# Side chains at the interface of a minibinder and a bacterial HEPN protein

The target is a bacterial HEPN domain-containing protein, and the sequence used here may represent just one domain of it. Its binding site is mostly helical, with hydrophobic side chains interspersed among polar and charged ones.

Target sequence: MPPLDDHFKNSKERTGNAYEELHHWIDDNKIKAPEIHDLAKIHENIAYVHERWGEVAVQEFVLHIKEDLEHRLKENLQYFGLFK

The starting design is a 64-residue minibinder with two helices joined by a loop.

Starting sequence: SEREVKALKRRLMELAKKAFVFFKEPPLSRKEGHQLVSLDRQVNEVVPELKRKKAEYAAELANN

The two are predicted to dock like this:
């Protein structure tokens, strides 16, 4: 499954809302602006997400990043023979 | 070299251990979210270097 579809499913299960626009925005900014992972940019991004999509979406923003890290880390560990 | 590959594998495992703590204890606080983003950045720095060093080592072995 594409990682973006996983984010839609997980947000829908947690909140009742897939937050599709939010998840697209995060992925677009991750590709075009890799410094979105910078701590200074995280504070700005949280404020923007809160203003645009509300407090629940802030939690989903953080969980999107967690899910991306988890997926990528498991793939990298498998690639290097470090995780079964 | 083989030593460089092993060092980078160790660094990746250290980062993974820190990150897996957060995977086992949902939901995440905003502070934990900041910590995960920092770990993600560090992983993204380590993985390309590890791939490069492995390729260099494999090429060295093929030339011998």
């Amino acid at each position: 499954m594409p990682p973006l579809d996983d984010h839609f499913k997980n947000s829908k299960e947690r909140t009742g809302n897939a937050y599709e626009e939010l998840h697209h925005w995060i992925d677009d900014n991750k590709i075009k602006a890799p410094e979105i992972h910078d701590l200074a940019k995280i504070h700005e991004n949280i404020a923007y997400v809160h203003e645009r999509w509300g407090e629940v979406a802030v939690q989903e923003f953080v969980l999107h990043i967690k899910e991306d890290l988890e997926h990528r880390l498991k793939e990298n560990l498998q690639y290097f023979g470090l995780f079964k | 070299s083989e030593r460089e590959v092993k060092a980078l594998k160790r660094r990746l495992m250290e980062l993974a251990k820190k990150a897996f703590v957060f995977f086992k204890e949902p939901p995440l606080s905003r502070k934990e979210g900041h910590q995960l983003v920092s770990l993600d950045r560090q992983v993204n720095e380590v993985v390309p270097e590890l791939k490069r060093k492995k390729a260099e080592y494999a090429a060295e072995l093929a030339n011998n």

None of these binders has been made or assayed, so every structure and outcome is a computed prediction.

Initially, binder helix 1 lies along the target from K66 to L82, the loop meets target V62, and helix 2 runs back past target H37 and R72 to F80. Each variant is compared with the template, meaning the best design so far.

## K54E

The predicted affinity of K54E shows no real departure from the template's. In helix 2, both lysine and glutamate rest against target F80, while binder F23 picks up target L73. The tolerance of a charge reversal suggests that the contact with F80 uses the carbon stem both side chains share. The template keeps lysine.

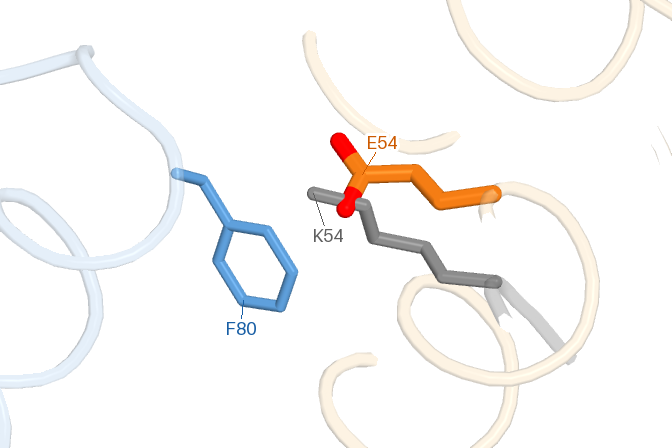
K54E beside target F80, with the old side chain in gray, the new one in orange and the target in blue. Throughout, dashed lines are the polar contacts of just the one model drawn; the text counts only contacts that most of the models share.

## L12V

The computed binding call for L12V is a loss. Binder L12, in helix 1, nestles against target L77 and F80. Valine is shorter and less favorable in a helix, so reach or helix stability may suffer, but the variant cannot be placed reliably enough to tell. Leucine stays.

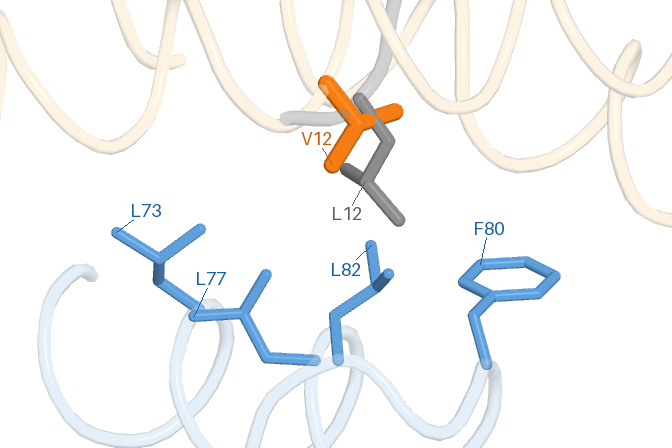
L12V with target L73, L77, F80 and L82.

## L36E

When L36E is modeled, the complex is destabilized. Binder L36, in helix 2, lies against target K66 and L69. The variant's placement is uncertain, though a plausible cost is that glutamate brings a charge into a hydrophobic contact. A nearby lysine does not guarantee that an acid will help, and the mutation is dropped.

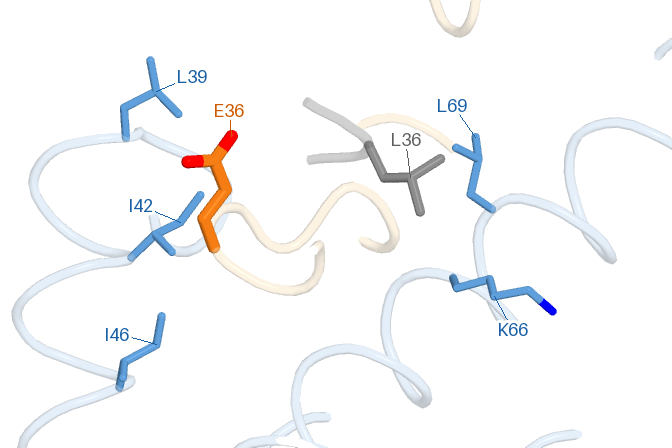
L36E, laid onto the earlier design's pose, with target L39, I42, I46, K66 and L69.

## G33F

For G33F, the predicted change in binding is a large increase. Glycine at this helix 2 position makes no lasting contact, whereas phenylalanine reaches target I42, V62 and I65. Elsewhere, binder R41 meets target H37, and binder F23 trades target L69 for L73.

The ring probably buries a hydrophobic patch that glycine leaves uncovered. Replacing a flexible glycine may also steady the helix. This variant becomes the template.

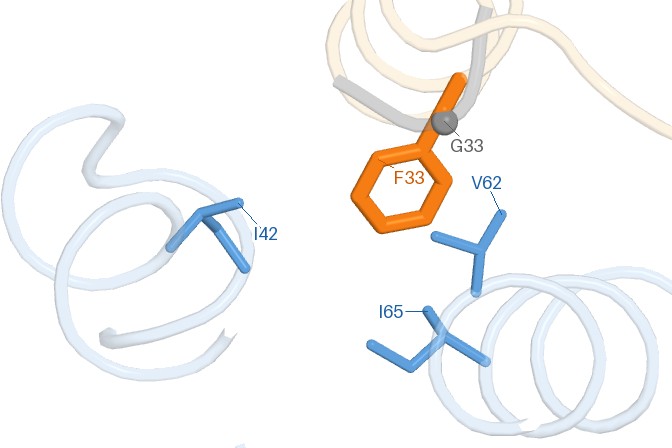
G33F with target I42, V62 and I65.

## K54E on the G33F template

With F33 in place, the K54E form is predicted to perform on a par with the template. Either side chain again touches target F80, and binder H34 adds a contact with target I42. Charge at binder position 54 seems unimportant in both backgrounds, and lysine remains.

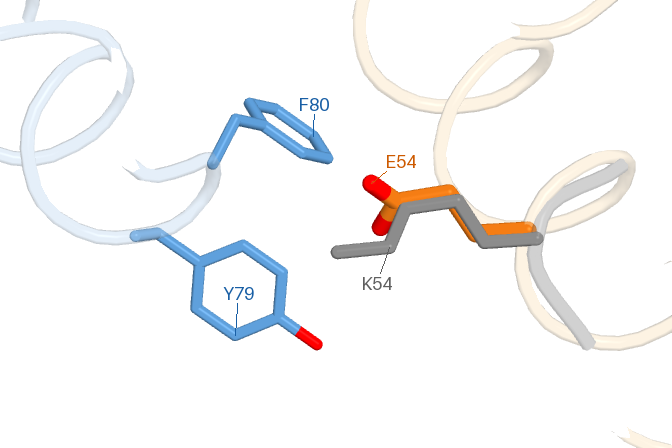
K54E with target Y79 and F80.

## L28N

Predicted affinity declines with L28N. From the binder's loop, leucine leans on target V62 and K66, while the similarly sized but polar asparagine finds no stable partner. Binder D40 also loses its hydrogen bond to target H37. Binder P26 and P27 make new contacts, but these apparently cannot replace the leucine's hydrophobic fit. The template is unchanged.

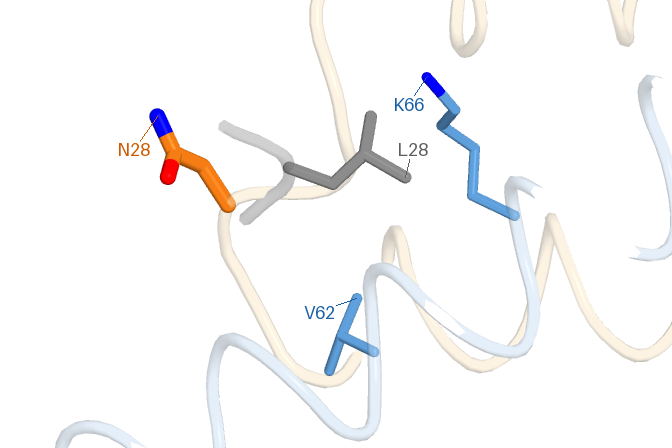
L28N with target V62 and K66.

## F23W

The modeled verdict on F23W is a loss of binding. Binder F23, in helix 1, sits against target K66, E70 and L73. Tryptophan keeps E70, reaches target K74 and makes a backbone hydrogen bond to K66, but gives up the packing against K66 and L73. The larger ring probably cannot settle into the same space, and it is not adopted.

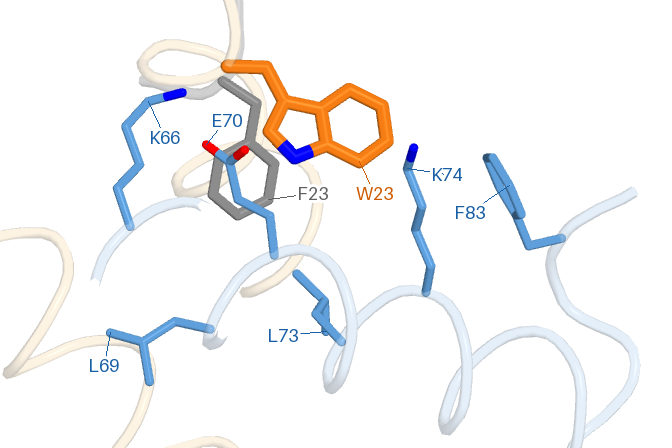
F23W with target K66, L69, E70, L73, K74 and F83.

## F23S

Modeling F23S gives a less stable complex. Serine makes a backbone hydrogen bond to target K66 but retains none of the ring's packing. Other contacts rearrange, with binder F20 leaving target L77 and binder L36 leaving target L69. Since larger and smaller replacements both fall short, the site appears to favor phenylalanine's shape. F23 stays.

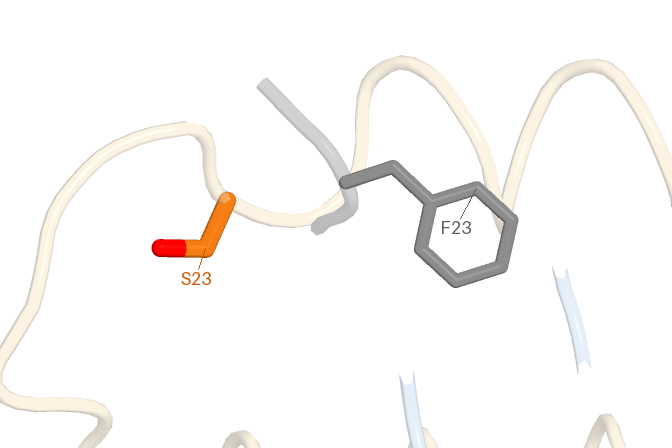
F23S, with the old binder laid onto the new pose.

## A19M/V37L

The computed effect of A19M/V37L is a large increase in binding. In helix 1, alanine only grazes target L73, whereas methionine settles against it. In helix 2, the change from valine to leucine shifts the contact from target H37 to target I36. Binder F23 also regains target L69, and binder N44 forms a hydrogen bond with target R72.

Both longer side chains plausibly bury more hydrophobic surface, but neither mutation is tried alone, so the credit belongs to the pair. Both enter the template.

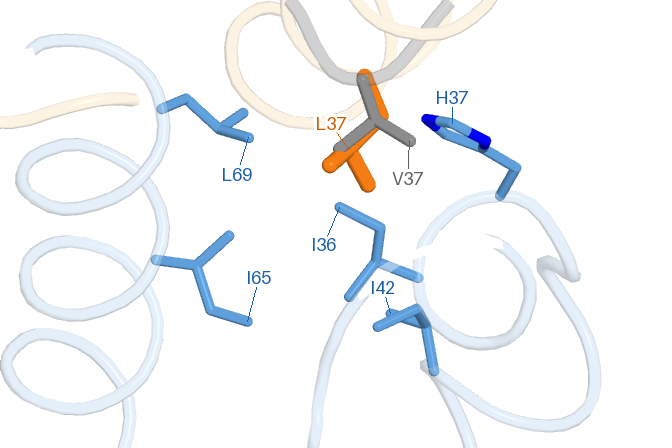
V37L with target I36, H37, I42, I65 and L69.

## F23Y/D40Y

Against the target, the F23Y/D40Y form is predicted to perform far worse than the template. Binder Y23 makes a backbone hydrogen bond to target K66 but lacks phenylalanine's packing. In helix 2, binder D40 has a hydrogen bond to target H37 and a salt bridge to target R72. Tyrosine makes neither, although it lies against target L69 and R72.

Hydrogen bonds from binder R41 and N44 disappear too. Either mutation could account for much of the decline, and neither is kept.

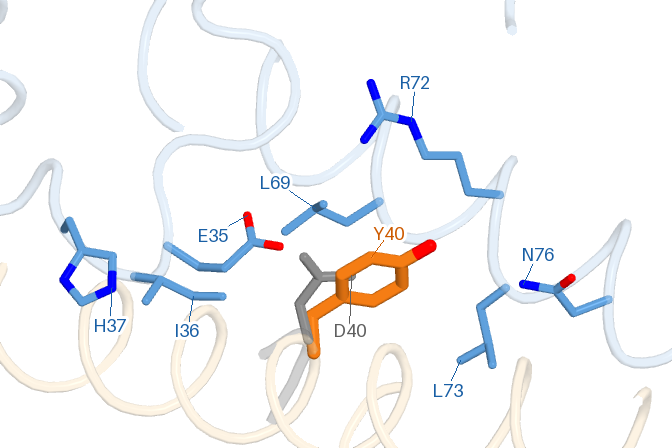
D40Y with nearby target residues, including H37, L69 and R72.

## R30M

Expected affinity for R30M stays level with the template's. Early in helix 2, methionine touches target I46 as arginine does, suggesting that an uncharged chain suffices. Binder H34 gains a hydrogen bond to target H43, while binder D40 loses its salt bridge to target R72, and these changes may offset each other. Arginine is retained.

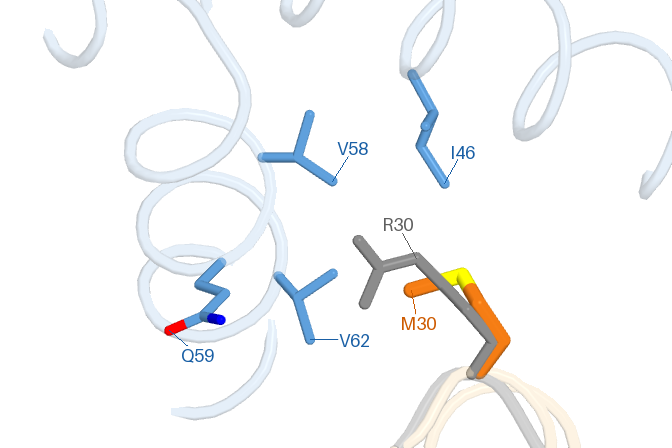
R30M with target I46, V58, Q59 and V62.

## P27R

The predicted binding call for P27R is a gain. Both side chains contact target Q59 from the binder's loop, but in the variant, binder F23 and E25 add backbone hydrogen bonds to target K66. Proline's ring restricts the backbone, so removing it may let this stretch adopt a better shape for bonding. P27R is carried forward.

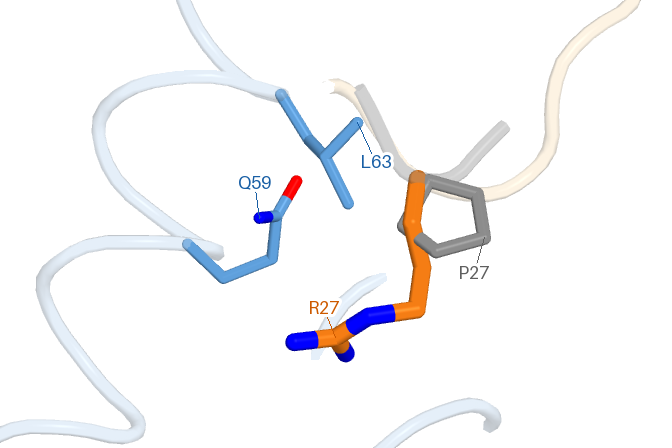
P27R with target Q59 and L63.

## L28S

In the model, L28S destabilizes the complex. In this template, binder L28 rests on target V62 and K66 and makes a backbone hydrogen bond to target Q59. Serine exchanges all of that for a hydrogen bond to K66, and binder F23 and N44 lose interactions as well. As with asparagine, a polar group seems a poor substitute for leucine's hydrophobic bulk. Leucine stays.

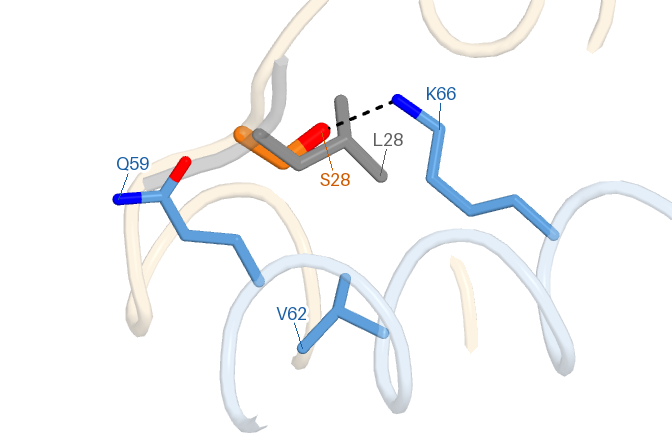
L28S with target Q59, V62 and K66.

## V43M

For V43M, the computed change in binding is essentially none. Valine and methionine both contact target L73 from helix 2, and binder F20 loses touch with target K74. The longer side chain finds no new partner, which may be why it adds nothing. The template keeps valine.

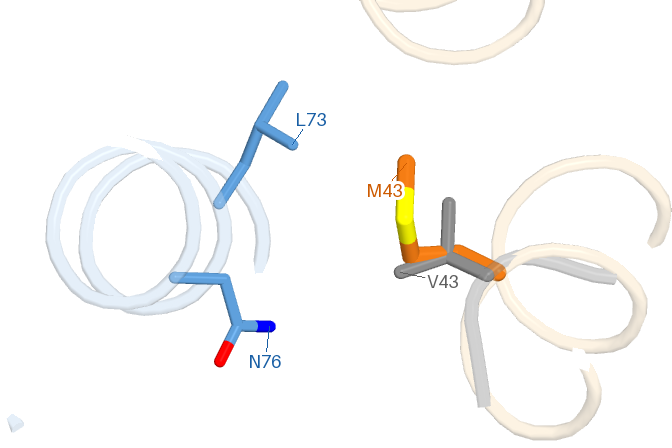
V43M with target L73 and N76.

## E25M

The E25M form is expected to bind about as well as the template. This loop residue bonds to target K66 through its backbone, which methionine supplies just as glutamate does. The negative charge therefore looks dispensable, but the mutation is not carried forward.

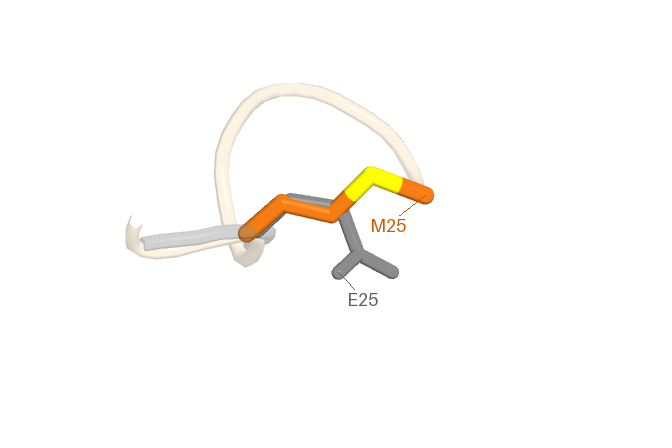
The old and new side chains of E25M.

## R27L

Predicted affinity holds steady with R27L. Leucine preserves the loop's contact with target Q59 without arginine's charge. This supports the inference that P27R helps by removing proline, with little owed to arginine in particular. R27 remains in the template.

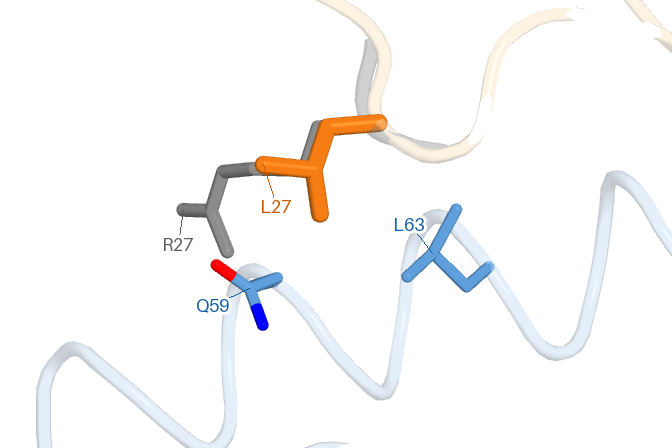
R27L with target Q59 and L63.

## R30I

The computed call for R30I is no change in binding. Arginine rests against target I46, whereas isoleucine only brushes target I46 and V62. Together with R30M, this suggests that close packing at this helix 2 position contributes little. The template stands.

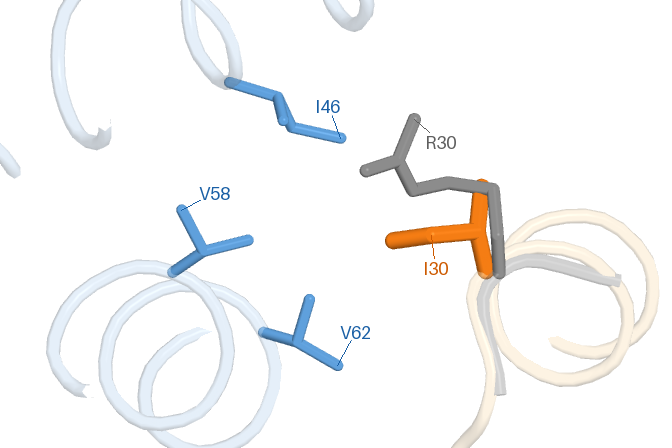
R30I with target I46, V58 and V62.

## L28F

When L28F is modeled, the complex loses stability. Phenylalanine keeps the contacts with target V62 and K66 and the backbone hydrogen bond to target Q59, so its own contacts do not explain the decline. Elsewhere, hydrogen bonds vanish between binder E25 and target K66 and between binder N44 and target R72. The bulkier ring may shift how the binder sits, and leucine is kept.

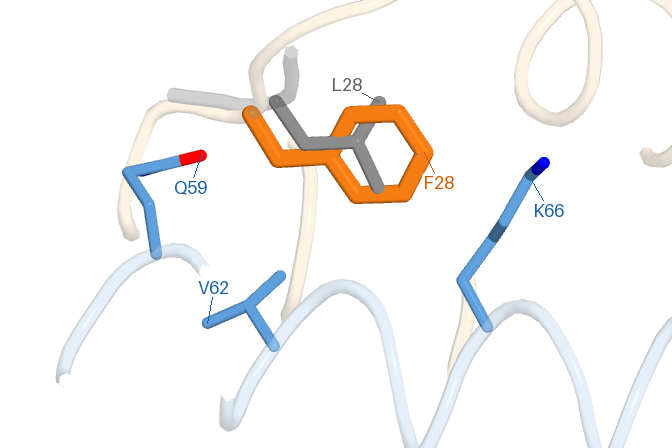
L28F with target Q59, V62 and K66.

## A19M/P27R/G33F/V37L

The best design overall carries A19M/P27R/G33F/V37L. It is predicted to bind far better than the starting design, and its interface is modeled with confidence.

Final sequence: SEREVKALKRRLMELAKKMFVFFKEPRLSRKEFHQLLSLDRQVNEVVPELKRKKAEYAAELANN

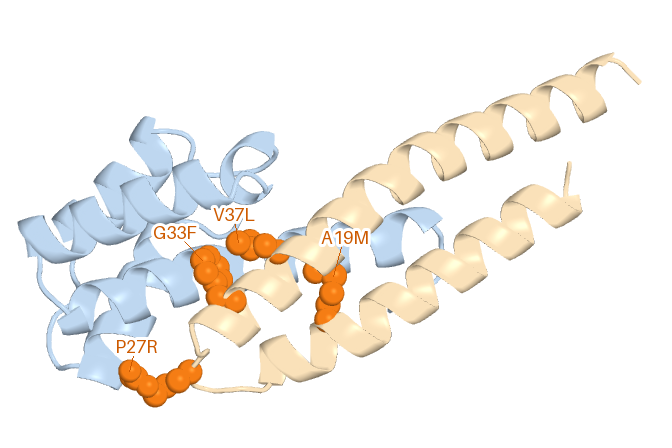
The whole final complex, with the target in pale blue, the binder in pale orange and the side chains that differ from the start as orange spheres.

## What this target wants from a binder

The predictions favor broad hydrophobic coverage with well-fitted side chains. The largest computed gains come from binder F33, against target V62 and I65, and from the binder pair M19 and L37, against target L73 and I36. Binder L12, F23, L28 and L36 also appear to carry the interface, each outranking the replacements tried. Binder A16, F20, V47 and L50 extend the hydrophobic face, though they are never varied.

The favored model adds polar contacts from binder D40 to target H37 and R72, and from binder N44 to R72, although their separate contributions are unknown. It also has a non-proline residue at binder position 27, with the nearby backbone bonding to target K66. Binder positions 25, 30, 43 and 54 tolerate the substitutions tried.

On the binder, the predictions argue against shortening L12, putting an acid at position 36, making F23 larger or much smaller, or placing tyrosines at 23 and 40 together. At position 28 they favor a leucine-sized aliphatic side chain over polar or aromatic alternatives.